User: The target is a TIGR03067 domain-containing protein from Spirosomataceae: MQKARIFLFMLLLGMAVGGHTQANQRNKVFVGKWEISIADSPEIKFITNLVRKKGRLTGELTDTRNPAAPKLPITRVEEKGNSMSIFYTSAEKKELTIDLTKVDADNLKGTMYTFDASAKRIK

The starting nanobody, numbered sequentially, is: QVQLVEYGGGSVQAGGYLRLSCVASGSIISKNPMGWYRQAPGKERELVASIRRSGSTDYADSVKGRFTISRDNAKNTVYLQMNSLKPEDTAVYYCAAANLRTLGFDYWGQGTQVTVSS

The predicted pose of the binder on its target:
Amino acid sequence: MQKARIFLFMLLLGMAVGGHTQANQRNKVFVGKWEISIADSPEIKFITNLVRKKGRLTGELTDTRNPAAPKLPITRVEEKGNSMSIFYTSAEKKELTIDLTKVDADNLKGTMYTFDASAKRIK
Amino acid sequence: QVQLVEYGGGSVQAGGYLRLSCVASGSIISKNPMGWYRQAPGKERELVASIRRSGSTDYADSVKGRFTISRDNAKNTVYLQMNSLKPEDTAVYYCAAANLRTLGFDYWGQGTQVTVSS
Repeated sequence: MQKARIFLFMLLLGMAVGGHTQANQRNKVFVGKWEISIADSPEIKFITNLVRKKGRLTGELTDTRNPAAPKLPITRVEEKGNSMSIFYTSAEKKELTIDLTKVDADNLKGTMYTFDASAKRIK
Repeated sequence: QVQLVEYGGGSVQAGGYLRLSCVASGSIISKNPMGWYRQAPGKERELVASIRRSGSTDYADSVKGRFTISRDNAKNTVYLQMNSLKPEDTAVYYCAAANLRTLGFDYWGQGTQVTVSS
């Protein structure tokens, strides 16, 4: 089942700048710092700063309940339109997935493993 | 002190059906994501179906369209309806409940055997 997509029209006048600017906008949809919240356990929050290295998103997950614990590594991120799948290694050494779809520039919704989740962009 | 008990396993011919039940102590079924796992001999345990507290569900590709997970909060019971059974569905089936503190499936029943004959 496909998730709802937000239509974004971007018209930028200029020679090659318009194409590069729209590619830069797509590259920035998920870049940045996010707070991921679990809908059924609002005290459980994860922080990630997603950065783009060599064209691919990467980062780590910090469990805000135990910030001194080792961060959970993100092994890969797959992007598809306004959605992404973050693959990460849990503390139990199992690969799990966060699936998030853009609601707007600062808000995503989806799931973290078997839990309903949302994400909010933070500074 | 979470206790999960599976019922409804057994032997059936290919093309048949079975309905598994998982009864839990306390209110864990209504508050926690629940799942059904299976383990065939010589294979790793795999998640077959899960149901979130919201009611949304996920299924392994091998069972989509054939298996249905559901929940009855009044009876504190989770079900797995298994239709169009195949010999490769033969396994021990486990009911599991997510731990909301760890976000993992930490609570498990003893399992119930399902055997599907050709």

Advisor: All structures and binding effects here are computed, not measured.

User: My colleague expects L100F+L103V to bind more poorly than the starting baseline. Do the predictions agree?

Advisor: Yes, predicted binding is weaker. In the binder's CDR3, Leu100 rests on target Phe115, while Leu103 nestles among Ile38, Ile44, Phe46 and Phe115. Valine may be too short for that hydrophobic patch, but the mutant has no reliable pose to show it.

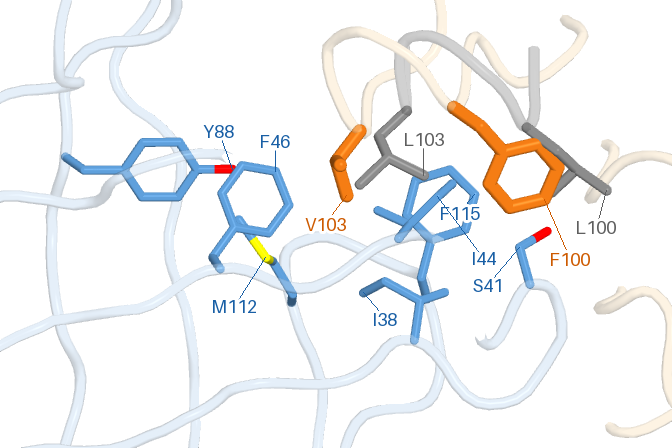
L103V and L100F near target Ile38, Phe46 and Phe115, with old side chains gray, new ones orange and target residues blue. Here and below, any dashes link polar atoms that lie close in one sampled model; the text counts only contacts that most of the models share.

User: Is S50N+R52M+R101Y likely to harm binding?

Advisor: Yes, likely harmful. In CDR2, Ser50 only grazes the target, but Arg52 lies against Thr111, Thr114, Phe115 and Asp116 and hydrogen-bonds to Thr114's backbone. Methionine's side chain cannot donate that bond. CDR3's Arg101 bonds to target Arg65 through its backbone. The mutant's placement is uncertain, so the cause is too.

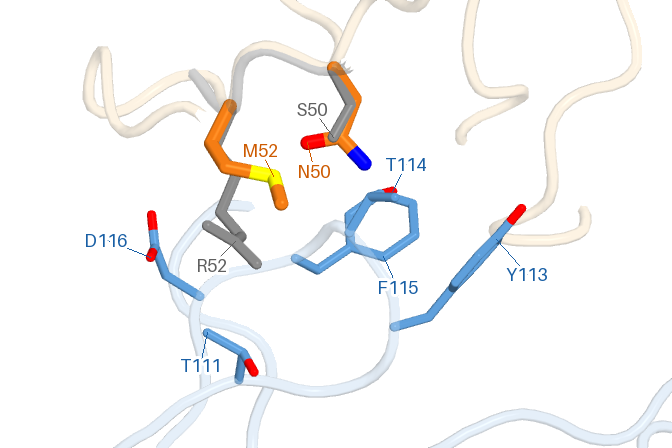
R52M and S50N, laid onto the baseline pose, near target Thr114 and Asp116.

User: Is L100E+L103V+F105M predicted to improve on the baseline?

Advisor: No, it is a predicted step backward, with no dependable pose. Glutamate would bring charge beside target Phe115, and methionine removes the CDR3 ring lying on Tyr113 and Thr114. Either could add to any cost of shortening Leu103.

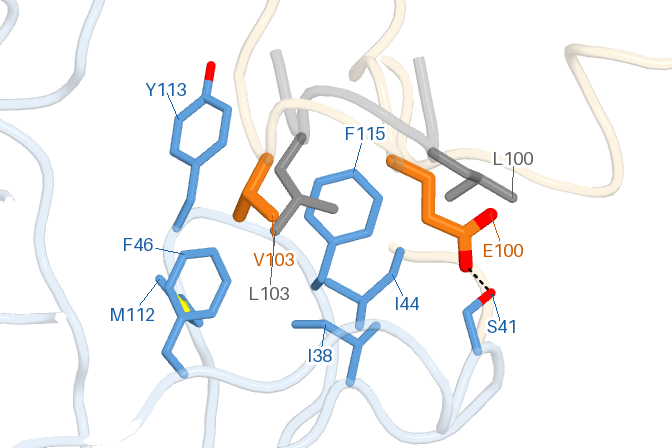
L103V and L100E near target Ile44, Phe46 and Phe115.

User: Is A98S+L100I+L103D worse than the baseline?

Advisor: Yes, it is modelled as worse. All three original CDR3 residues touch target Phe115. No clear pose emerges, though burying aspartate in Leu103's hydrophobic site is plausibly costly.

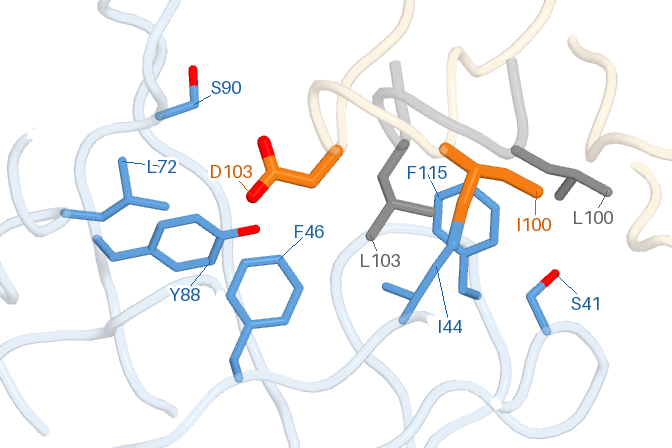
L103D and L100I near target Ile44, Phe46 and Phe115.

User: Is R52F+S54T+L100N enhancing, neutral or detrimental?

Advisor: Detrimental, by prediction. Phenylalanine cannot make Arg52's hydrogen bond, threonine might disturb Ser54's bond to target Asp116, and asparagine puts a polar group by Phe115. Without a trustworthy pose, these remain guesses.

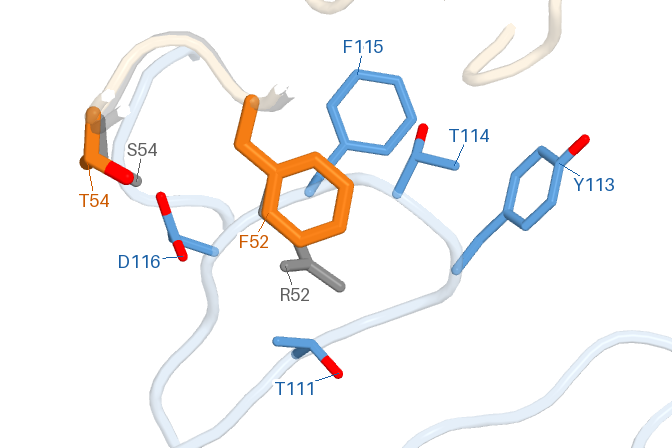
R52F and S54T, laid onto the baseline pose, near target Thr114 and Asp116.

User: After R52F+L100F+F105L, does binding go down?

Advisor: Yes, computed binding drops, and the placement is unresolved. Ser54 stays this time, but Arg52's polar tip and Phe105's ring against target Tyr113 both go. Hydrophobicity alone does not seem to suffice.

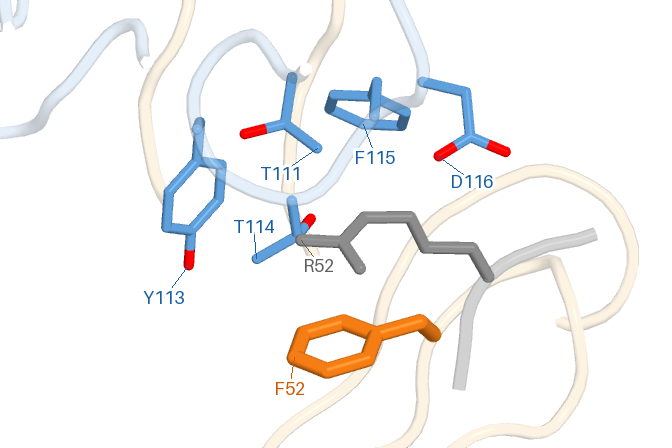
R52F near target Thr114, Phe115 and Asp116.

User: My colleague thinks N99S+L100Y binds more poorly than the baseline. Is that so?

Advisor: No, it is predicted to bind far more strongly and becomes the baseline. Position 99 in CDR3 brushes target Phe115 before and after. Where Leu100 met only Phe115, Tyr100 also reaches Ile38, Asp40 and Ile44, and its backbone hydrogen-bonds to Arg65. Leu103 gives up Ile44. A ring with a polar tip plausibly suits this partly hydrophobic, partly charged site, though Ser99 may contribute.

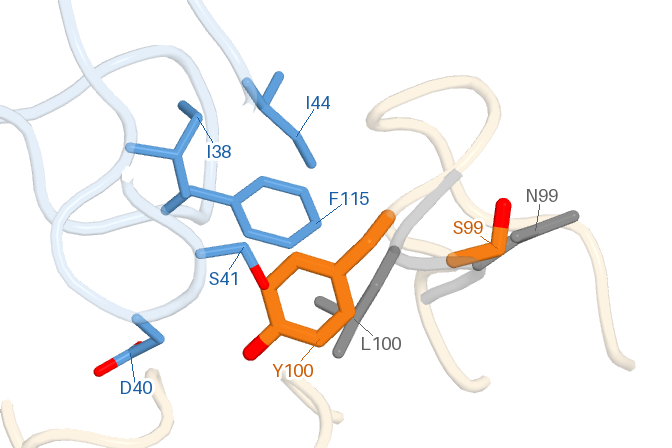
L100Y and N99S near target Ile38, Asp40, Ile44 and Phe115.

User: Is R52Q+S54M likely to be harmful?

Advisor: Yes, likely very harmful. In this baseline, Arg52 hydrogen-bonds to target Tyr113's backbone, and Ser54 to Asp116. Glutamine is shorter and uncharged, and methionine lacks a hydroxyl, so CDR2 may lose its grip. No reliable pose confirms this.

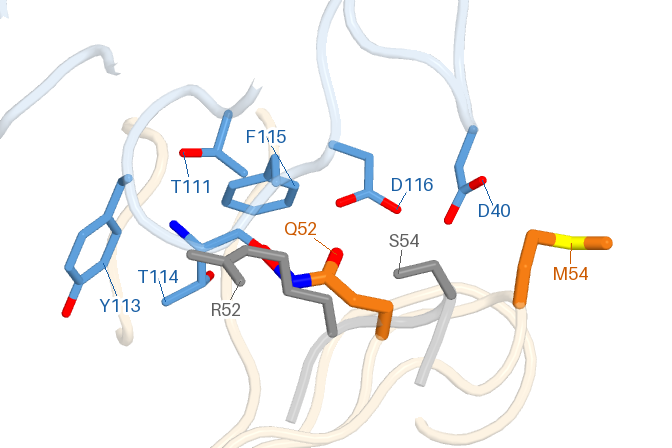
R52Q and S54M near target Tyr113 and Asp116.

User: Is N32S+S99N+Y100L a predicted improvement?

Advisor: No, a large step backward, without a settled pose. It undoes both retained substitutions, presumably forfeiting tyrosine's reach. Asn32 in CDR1 has no steady target contact, so its role is unclear.

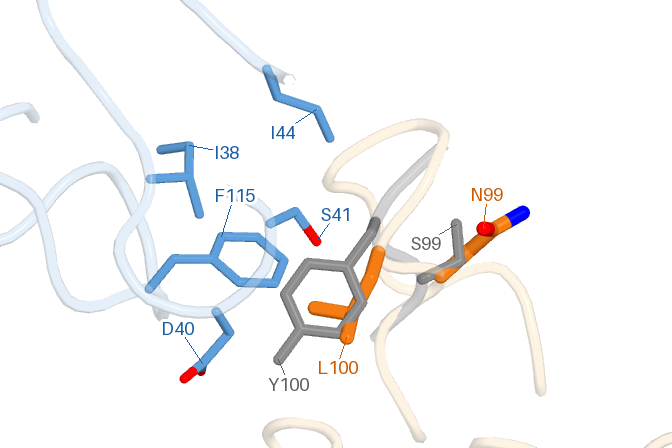
Y100L and S99N near target Ile38, Asp40 and Phe115.

User: Is S99N+Y100P worse than the baseline?

Advisor: Yes, it is predicted to be worse. Asn99 still skims target Phe115. Pro100 touches Asp40 and makes a backbone hydrogen bond to Ser41, but lacks tyrosine's contacts with Ile38, Ile44, Phe115 and Arg65. Leu103 trades Met112 for Ile44, and Ser54 adds a backbone bond to Asp116. These gains apparently cannot make up for the losses.

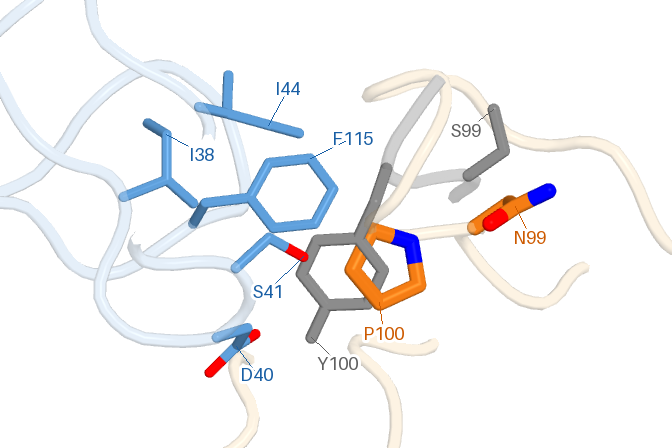
Y100P and S99N near target Asp40, Ser41 and Phe115.

User: How would you classify R52P+Y100F+T102I?

Advisor: Strongly detrimental in the model, with no credible pose. Proline removes Arg52's long side chain and may distort CDR2. Phenylalanine drops Tyr100's hydroxyl, and CDR3's Thr102 only grazes target Glu92. The hydroxyl's value cannot be separated out.

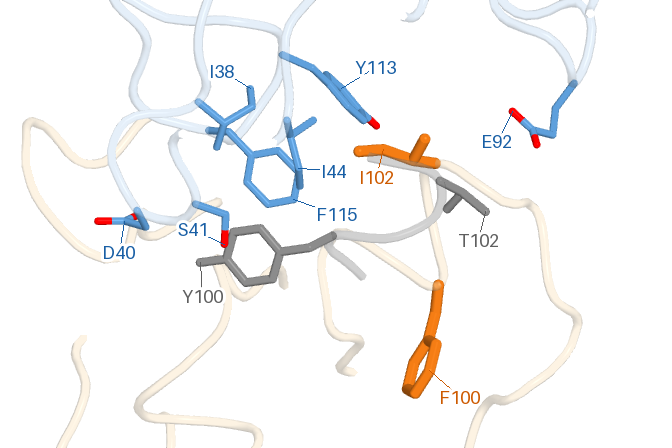
Y100F and T102I, laid onto the baseline pose, near target Asp40, Glu92 and Phe115.

User: Does binding fall after S50A+R52E+G104P?

Advisor: Yes, predicted binding falls sharply. Glutamate could repel target Asp116, and proline could strain CDR3 where Gly104 skims Tyr113 and Phe115. Ser50 has little contact to lose. The pose is too uncertain to tell.

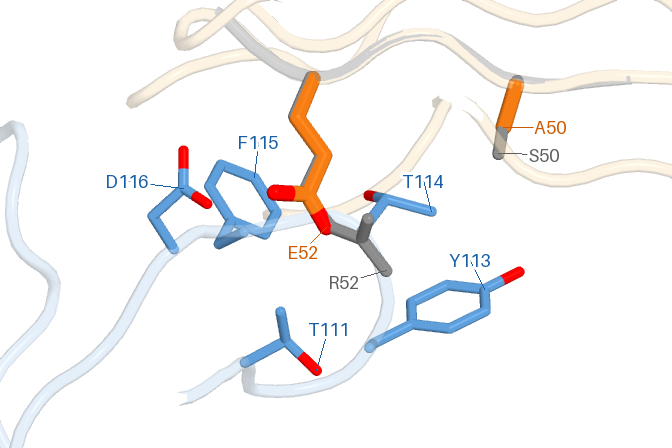
R52E and S50A, laid onto the baseline pose, near target Thr114 and Asp116.

User: My colleague suspects S56Y+Y100I+T102I binds more poorly. Does it?

Advisor: Yes, far more poorly by prediction, and no pose is convincing. CDR2's Ser56 and CDR3's Thr102 sit at the fringe, by target Asp116 and Glu92. Isoleucine probably cannot span Tyr100's site, although new bulk at the fringe could also interfere.

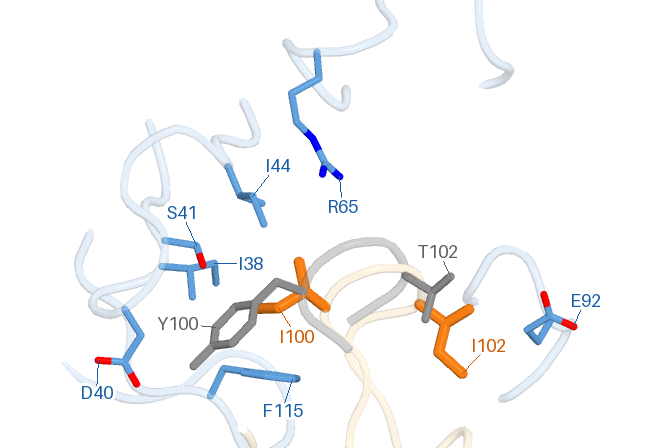
Y100I and T102I near target Ile38, Glu92 and Phe115.

User: Is I29V+G104Y+F105W likely to hurt binding?

Advisor: No, it is likely very beneficial and becomes the baseline. Position 29 in CDR1 has no steady contact either way. Tyr104 lies against target Lys94, Leu96 and Tyr113, where glycine offered almost nothing. Trp105 keeps phenylalanine's contacts with Tyr113 and Thr114 and hydrogen-bonds to Tyr113, while framework Tyr37 loses its bond to that residue. Arg52 gains a salt bridge with Asp116. The larger rings probably cover unused surface, but no substitution is tested alone.

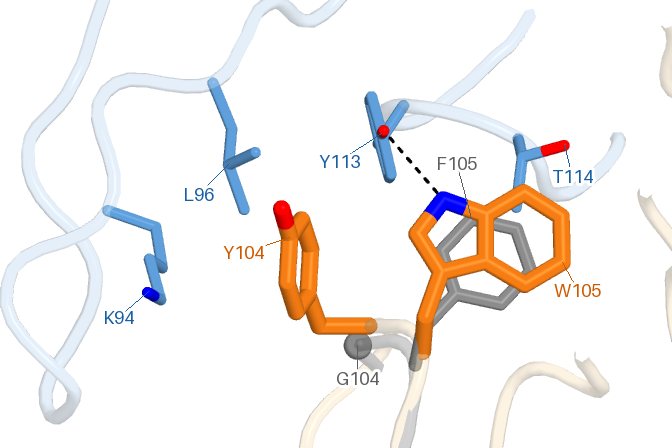
F105W and G104Y near target Lys94, Leu96, Tyr113 and Thr114.

User: Is R52T+T102K+L103R predicted to be an improvement?

Advisor: No, a large predicted setback. Thr52 still touches target Thr114, but loses Thr111 and Phe115 and swaps the Asp116 salt bridge for a hydrogen bond. Lys102 loses threonine's contact with Glu92. Arg103 meets Ile44 and Phe46 and pairs with Asp63, but leaves Ile38, Met112 and Phe115 and nears the like-charged Arg65. Tyr100 loses Ile44, and both backbone bonds to Arg65 vanish. New bonds from Arg53 to Asp40 and Ser54 to Asp116 seemingly cannot compensate.

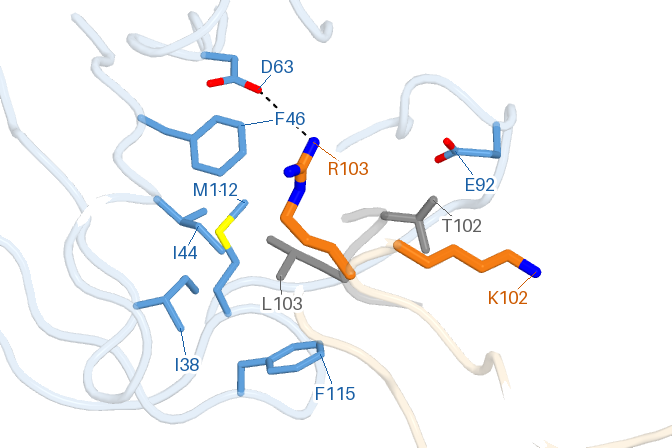
L103R and T102K near target Phe46, Asp63, Glu92 and Phe115.

User: Which design is best overall?

Advisor: I29V+N99S+L100Y+G104Y+F105W, with a confident modelled interface and far better predicted binding than the start: QVQLVEYGGGSVQAGGYLRLSCVASGSIVSKNPMGWYRQAPGKERELVASIRRSGSTDYADSVKGRFTISRDNAKNTVYLQMNSLKPEDTAVYYCAAASYRTLYWDYWGQGTQVTVSS

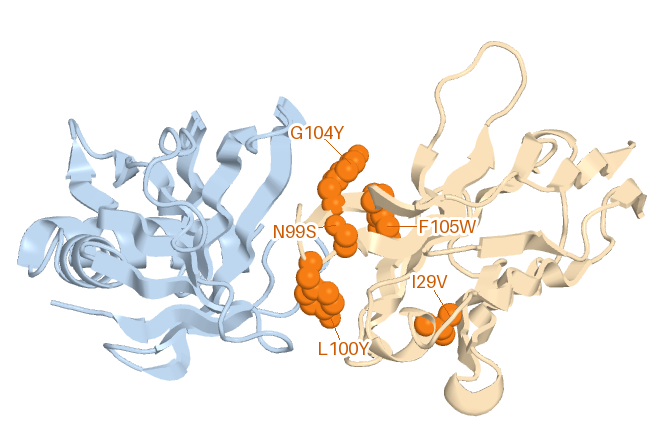
The final complex, target pale blue and binder pale orange, with changed side chains as orange spheres.

User: What does this target want from a binder?

Advisor: The predictions favor broad coverage of target Phe115 and its neighbors. On the binder, that means tyrosine at 100, reaching Ile38, Asp40 and Ile44, and leucine at 103, against Phe46 and Met112. It also means large aromatics at 104 and 105 around Tyr113, with small Pro33 and Ala98 against Phe115. Arg52 and Ser54 supply charge and hydrogen bonding to Asp116, while the backbone at 100 and 101 holds Arg65.

The predictions disfavor replacing Arg52, shrinking Tyr100, and shortening or charging position 103, though each of these comes only in combination with other substitutions.